The surface that the binder covered on isopentenyl-diphosphate Delta-isomerase from Bacillota consisted mostly of loops and strands, with a nonpolar patch of leucine, methionine and proline set among charged side chains. The binder was a helical miniprotein of 70 residues. All structures and binding outcomes described here were computed, not measured.

Target sequence: MEIWDILDKQGNKTHRTIVRGEELKDGEYHLVVHIWIMNSKGEFLIQRRADTLKLMPGMWAATGGSALAGEDSKTAALREVKEELGIDINSDSIHKIWRVTRKHNLADVWFVKDDVNIEDLELLEEEVSHAKWVTKEELKSMVTKGEFHNYGAEYFRKLYEYALDTY

Starting binder: MSYEDASPERKKEIEELVELLAKKLKEHGIDPSRYINSLRRILASANKSYSESDKEAYAKDIMQLLNEFG

A model of the two together, with the target as the first chain:
């Protein structure tokens, strides 16, 4: 059972909580984190949903998940990377690059440069079947084909712009 | 099996479910064009048919997942 903080549109805690799976009302949000890991070649580390999952099995996405009640954004980001990929990212190297407002979530987009070795990953096998490095061009193709989650055109434009500035 | 390789009858069944999901997404203020290709791909690889109750349950579960993805 996962419990989330209910936030207002500005991201302030309302001091109420909700159980994952329960319906958020108009004007209520929970916090989501996305973590984009880029290597020194400018490639992005992406992960594949396990085939045993009921919903969207085999779809690729960035590492991410919901913040738990009481977590701040950075803590949630580091925890999701550790849980899903089994690695420890230096907390001083991860940067929040912007926040996306969706209907019932605020998504914080975190970015880190790290030459993670795929062989060092410890995937949470019930949730993540594979991880791999992809180029920007490969990522664009995967989105078009429906293989990778489409976070939206503006989202990807901002991601690629930030990645280029830090490459 | 990929969507492109599916029979015309299977493609029609997939498109009907995609249309239902797109309608639900629109009702919740979500641009369905972001998800069409992913839904086609996943539905083509799944099983061959869905009852009306299965379609509604699947739509509900997909809305939950999309809220969790951000």
């Amino acid at each position: 059972m996962e419990i989330w903080d209910i936030l207002d549109k500005q991201g302030n805690k309302t001091h109420r909580t909700i159980v994952r799976g329960e319906e958020l009302k108009d004007g209520e949000y929970h916090l989501v984190v996305h973590i984009w890991i880029m290597n020194s070649k400018g490639e992005f580390l992406i992960q594949r949903r396990a085939d045993t999952l009921k919903l969207m099995p085999g779809m690729w996405a960035a590492t991410g998940g919901s913040a738990l009640a009481g977590e701040d954004s950075k803590t949630a980001a580091l925890r999701e990377v550790k849980e899903e990929l089994g690695i420890d990212i230096n907390s001083d190297s991860i940067h929040k690059i912007w926040r996306v407002t969706r209907k019932h979530n605020l998504a914080d987009v975190w970015f880190v440069k790290d030459d993670v070795n795929i062989e060092d990953l410890e995937l949470l096998e019930e949730e993540v079947s594979h991880a791999k490095w992809v180029t920007k061009e490969e990522l664009k193709s995967m989105v078009t084909k429906g293989e990778f989650h489409n976070y939206g055109a503006e989202y990807f434009r901002k991601l690629y712009e930030y990645a280029l500035d830090t490459y | 099996m990929s969507y492109e390789d599916a029979s015309p009858e299977r493609k029609k069944e997939i498109e009907e479910l995609v249309e239902l999901l797109a309608k639900k997404l629109k009702e919740h203020g979500i641009d369905p064009s972001r998800y069409i290709n992913s839904l086609r791909r996943i539905l083509a690889s799944a099983n061959k048919s869905y009852s009306e109750s299965d379609k509604e349950a699947y739509a509900k579960d997909i809305m939950q997942l999309l809220n969790e993805f951000g």

The binder's second helix ran along target residues T144 to Y151. Its third helix covered the target's nonpolar L55 and M56, and formed salt bridges from D61 to target K54 and from E68 to target R20.

The mutant carrying E68->W and F69->L was predicted to engage the target less strongly than the starting design did. Tryptophan still lay against target W4 and R20 but could not form the salt bridge, while leucine kept the contacts of phenylalanine. The lost charge pair was the likelier cause.

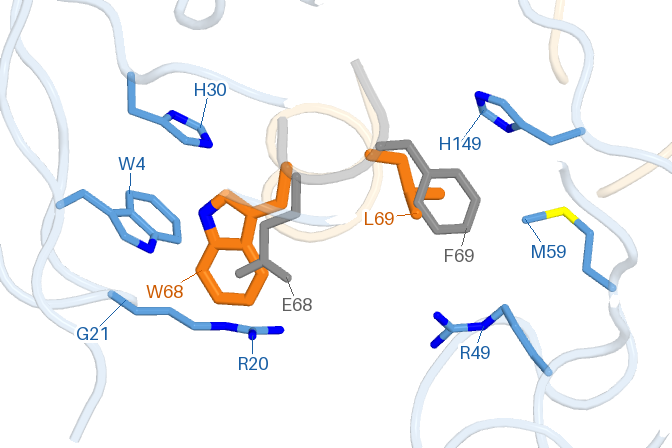
E68->W and F69->L near target W4, R20 and H149, with old side chains in gray, new ones in orange and target residues in blue. In every panel, a dashed line is a polar contact in that particular model; the discussion ignores those that don't recur across predictions.

The Y58->E and L65->E mutant, set against the starting design, was a weaker binder in the model. Position 58 let go of target L55. E65 paired with target R49 but no longer reached M56, which suggested that a new salt bridge could not repay the lost nonpolar contact.

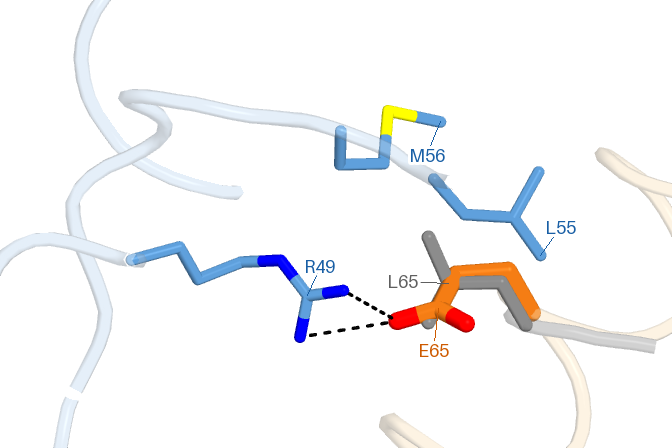
L65->E beside target R49, L55 and M56.

I42->V, L66->V and E68->D in the binder left predicted binding about as it was, and were not kept. V42 touched target P57 as well as M56, and position 66 stayed peripheral. Aspartate lost the packing against target W4 but preserved the salt bridge to R20.

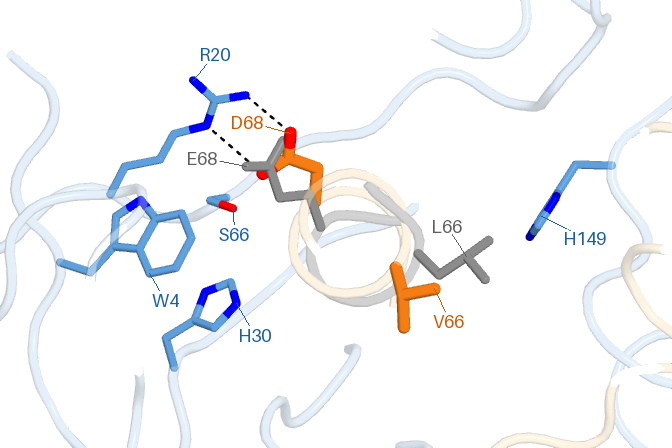
E68->D and L66->V with target W4, R20 and H149.

When R34->D and G70->D were made together, the computed outcome was a steep decline. Position 34 lost its hydrogen bonds to the backbone of target N150 and Y151. D70 gained a salt bridge to target R102 and a hydrogen bond to H149, but these did not rescue the pair.

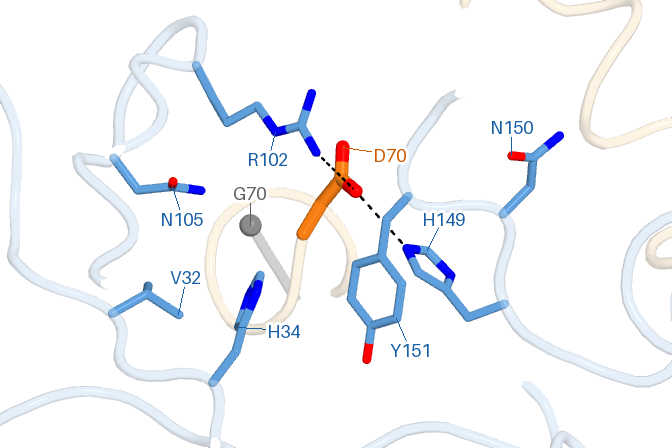
G70->D among target H34, R102 and H149.

F69->Q made predicted binding stronger. Glutamine kept the backbone hydrogen bond to target H34 and the packing on H149, and added a hydrogen bond to H149, as did binder Y35. That histidine apparently suited a polar partner long enough to reach it. This mutant became the best design so far.

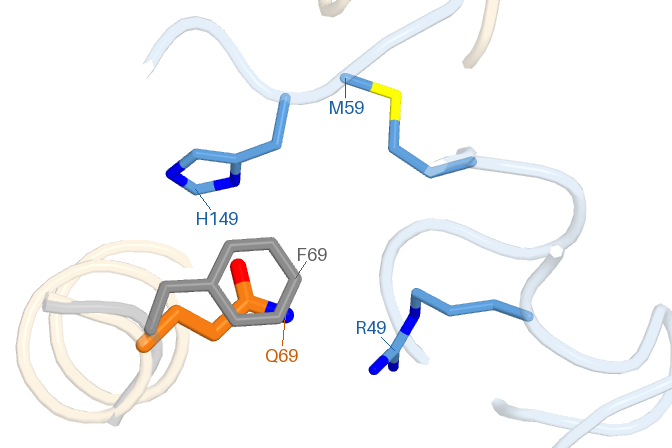
F69->Q with target R49, M59 and H149.

Modelled binding by the L65->W mutant resembled that of the best design so far. The indole retained contact with target R49, L55 and M56 and reached H149, but binder Q69 lost its hydrogen bond to that histidine. Gain and loss may have cancelled, and leucine stayed.

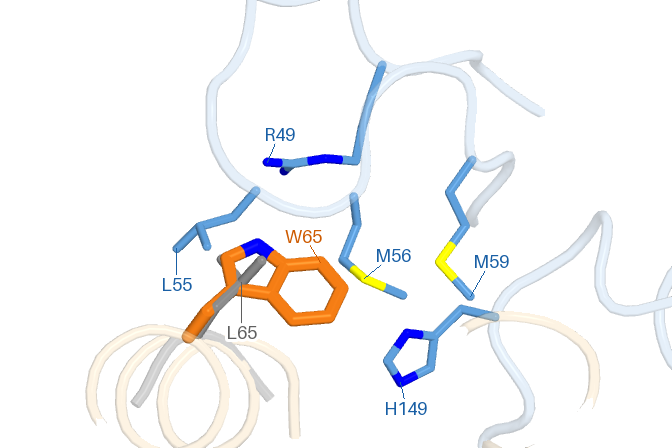
L65->W against target R49, L55, M56 and H149.

The mutant with R34->L, I42->V and M63->V was predicted to engage the target more strongly than the best design so far. L34 gave up hydrogen bonds but still rested on target N150, and removed a positive charge from beside target R102. V42 extended its contact from target M56 to P57 and M59, while position 63 remained off the interface. Either reduced repulsion or better packing could have helped, and all three changes were carried forward.

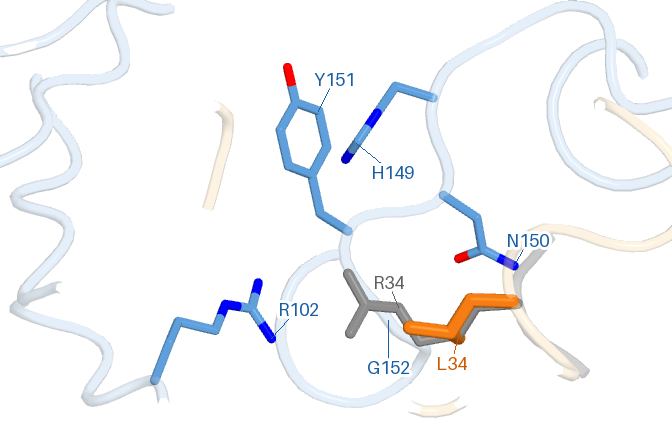
R34->L near target R102, N150 and Y151.

The H28->N and G70->Q mutant was computed to be roughly equivalent to the best design so far, and was set aside. Position 28 only grazed target K103 in either form. Q70 added packing on target R102, while binder Q69 lost its backbone hydrogen bond to target H34.

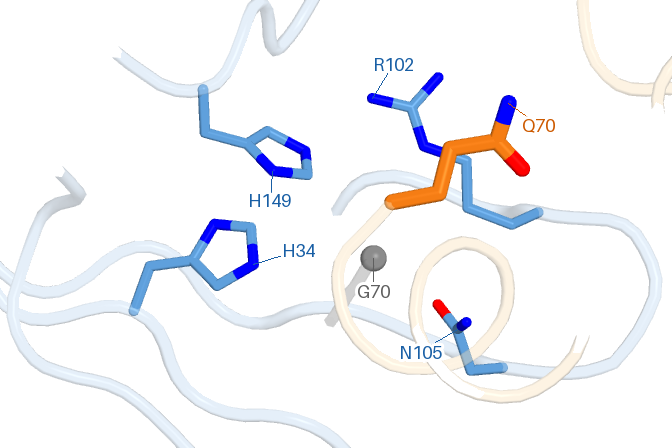
G70->Q beside target H34, R102 and N105.

E15->D left predicted binding essentially as it was, and was not retained. Neither side chain at this site in the first helix made lasting contact with the target.

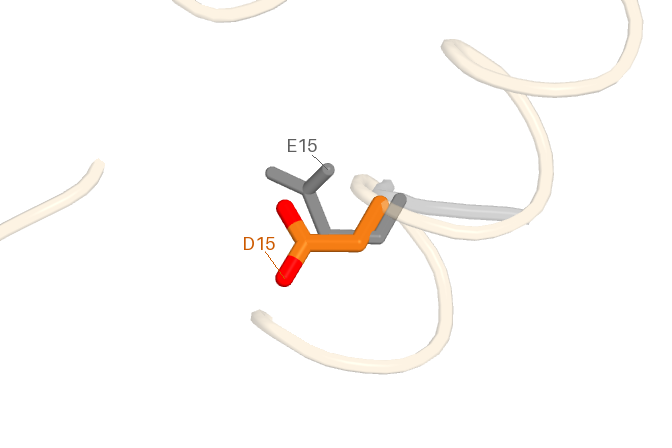
E15->D, with no target residue near enough to draw.

With V42->Y, D61->W and G70->N, the modelled outcome was a large decline. Tyrosine lost target P57 and M59, and tryptophan gave up the salt bridge to target K54. N70 added a hydrogen bond to target R102, but binder Q69 parted from target H149. The damage could not be assigned to one change.

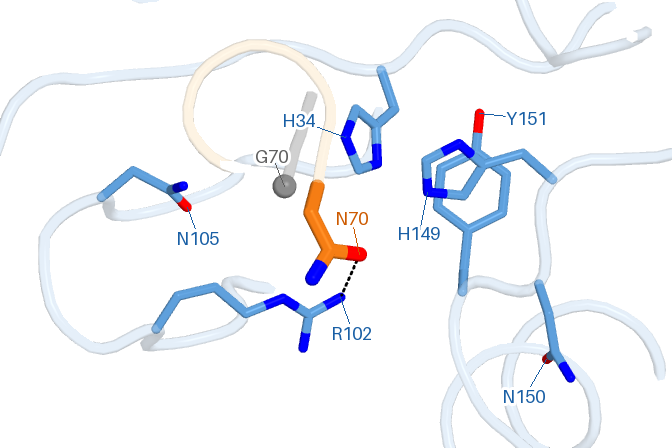
G70->N with target R102, N105 and H149.

E27->I, L34->A and D61->P made predicted binding much weaker. Position 27 remained marginal, and alanine still touched target N150. Proline removed the salt bridge to target K54 and may have distorted the third helix, since binder Y58 and I62 both lost contact with target L55.

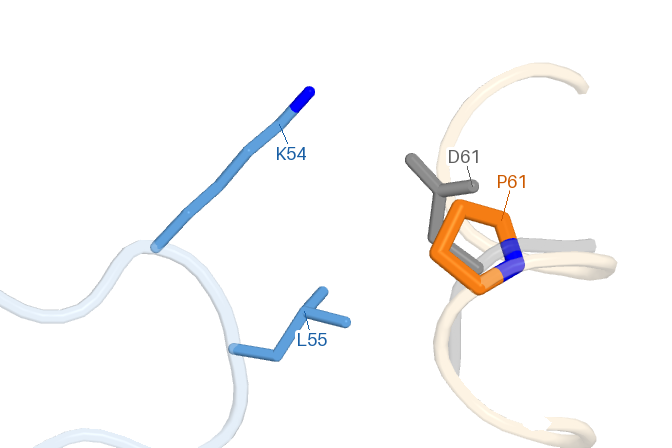
D61->P next to target K54 and L55.

Computed binding by the Y35->R, R41->N and V42->S mutant trailed far behind that of the best design so far. R35 and N41 found hydrogen bonds to the target backbone but abandoned packing on target H149, G146 and E147. Serine kept only M56 of the valine's target partners. The new polar contacts seemed a poor exchange for close packing.

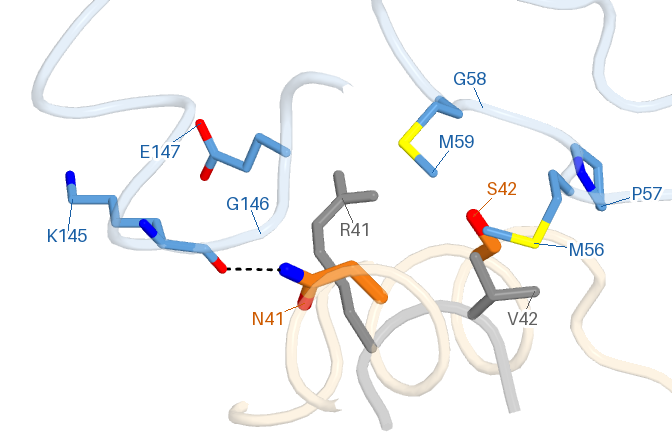
R41->N and V42->S near target M56, P57, M59 and E147.

The mutant bearing L65->V and E68->S was expected to engage the target less strongly than the best design so far. Both side chains appeared too short. Valine held target L55 but lost R49 and M56, and serine lost the salt bridge to target R20 and only brushed W4.

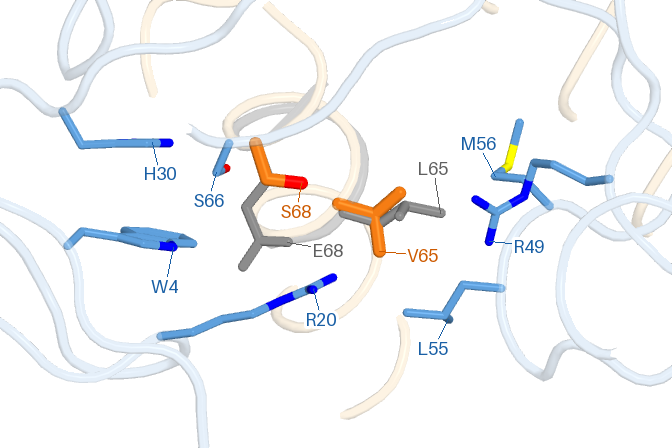
E68->S and L65->V with target W4, R20, R49 and L55.

The N37->P mutant, set against the best design so far, was an approximately equivalent binder in the model and was not adopted. Proline gave up a hydrogen bond to the backbone of target T144, which suggested that this bond contributed little.

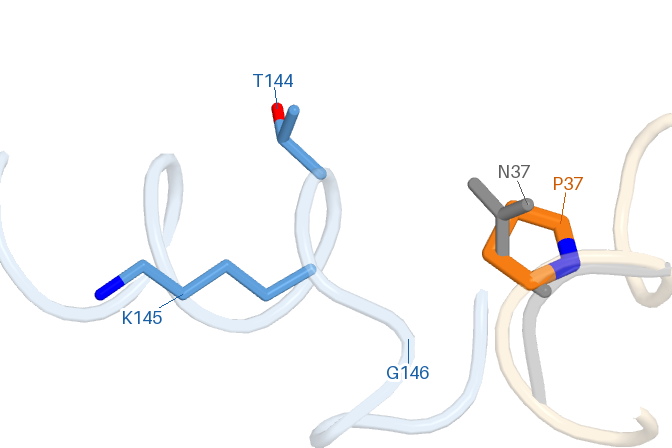
N37->P beside target T144, K145 and G146.

N37->H and R41->E greatly weakened predicted binding. Histidine traded the bond to target T144 for packing on K145 and G146. Arginine had lain against target G146 and E147, whereas glutamate found no stable partner, plausibly because E147 repelled it.

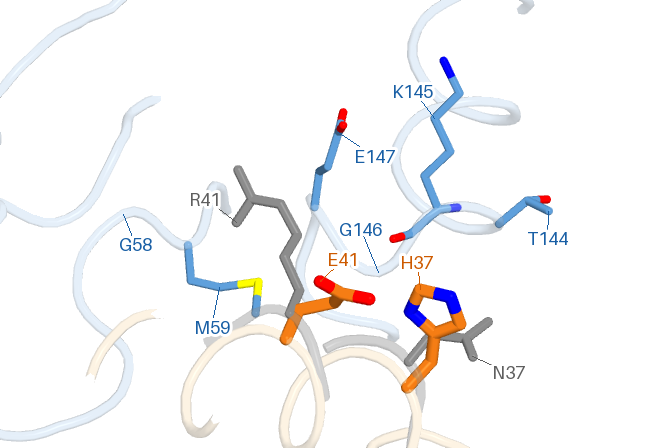
N37->H and R41->E near target T144, K145, G146 and E147.

When D54->E and I62->L were introduced into the third helix, the computed outcome was an improvement, and both were kept. Position 54 had no persistent target contact before or after, and L62 touched target M56 where isoleucine had touched both L55 and M56. The contacts did not explain the gain.

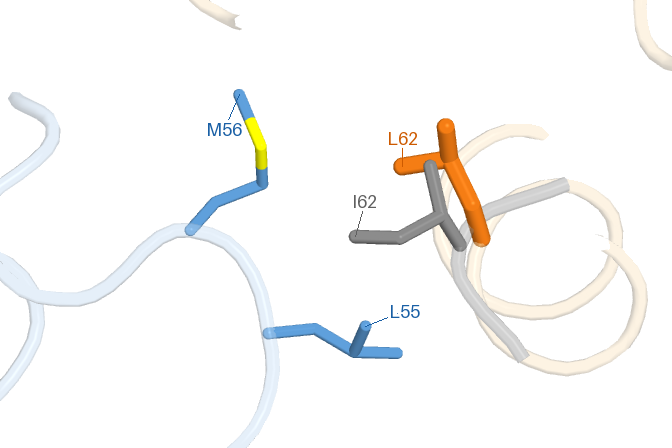
I62->L against target L55 and M56.

G29->D and D61->E made predicted binding little different, and neither was carried forward. D29, in a loop, formed a salt bridge to target K103, and E61 preserved the one to target K54. Binder R41, however, lost its bridge to target E147, perhaps offsetting the new pair.

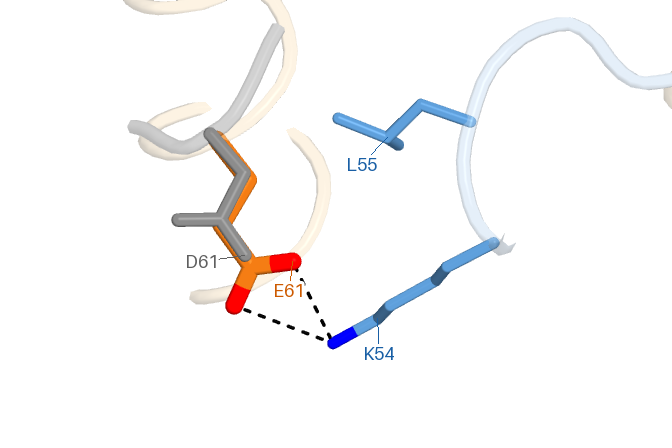
D61->E with target K54 and L55.

Modelled binding by the L62->W, E68->H and Q69->N mutant fell far below that of the best design so far. Tryptophan added contact with target L55, and histidine made hydrogen bonds to target H30 and S66. Yet the salt bridge to target R20 disappeared and the shorter N69 no longer reached target H149, losses that probably outweighed the additions.

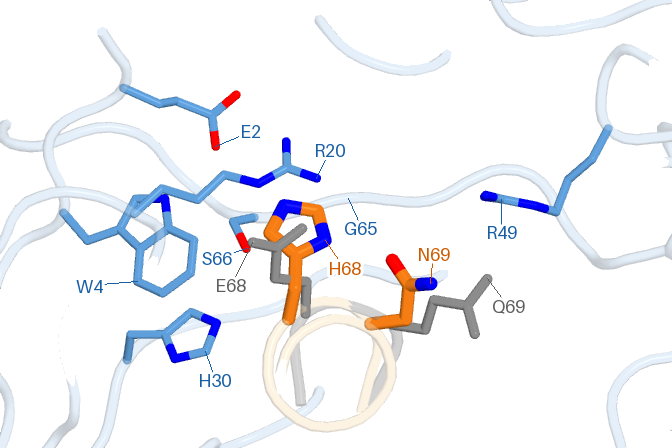
E68->H and Q69->N among target W4, R20, H30 and S66.

The mutant with L39->P and L65->F was predicted to engage the target far less strongly than the best design so far. P39 still touched target M56, and F65 kept the leucine's partners, but the binder shifted on the surface and its N37 and S38 lost their hydrogen bonds to the target backbone. Proline may have disturbed the second helix, although the bulkier ring could also have contributed.

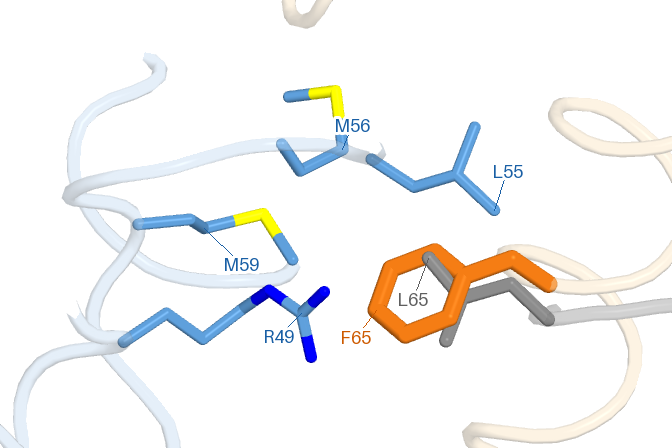
L65->F beside target R49, L55, M56 and M59.

The best design overall combined R34->L, I42->V, D54->E, I62->L, M63->V and F69->Q. It was predicted to bind far better than the starting design, and its interface was modelled with confidence.

Final binder: MSYEDASPERKKEIEELVELLAKKLKEHGIDPSLYINSLRRVLASANKSYSESEKEAYAKDLVQLLNEQG

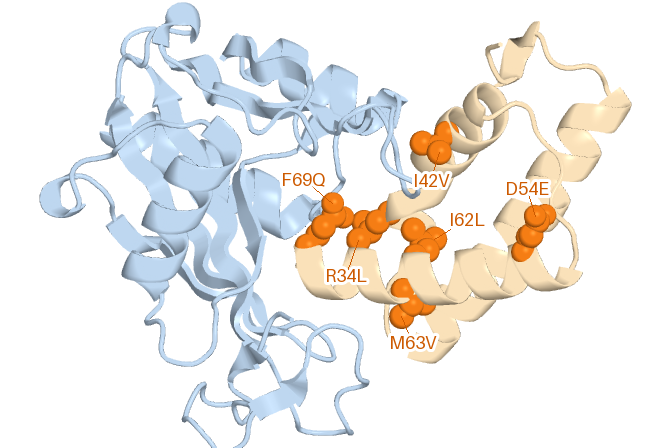
The whole final complex, with the target in pale blue, the binder in pale orange and side chains that differ from the start as orange spheres.

The predictions favored a binder that covered target L55, M56, P57 and M59 with nonpolar side chains, mostly of moderate size: leucine at binder positions 39, 62 and 65, valine at 42 and tyrosine at 58. Around this patch they favored complementary charges, with acidic residues at 61 and 68 facing target K54 and R20, and arginine at 41 facing target E147. Either acid appeared acceptable at 61 and 68. Glutamine at 69, hydrogen bonded to target H149, was the only gain traced to a single change. Leucine at 34, near target R102, was favored as part of a group.

The predictions generally disfavored mutants that removed those charges, put short or polar side chains on the nonpolar patch, or placed proline at 39 or 61, although each of these came with other changes and proline was tolerated at 37. Larger side chains at 65 or 70 brought no evident benefit, and new salt bridges or hydrogen bonds did not generally help when established contacts were lost along the way.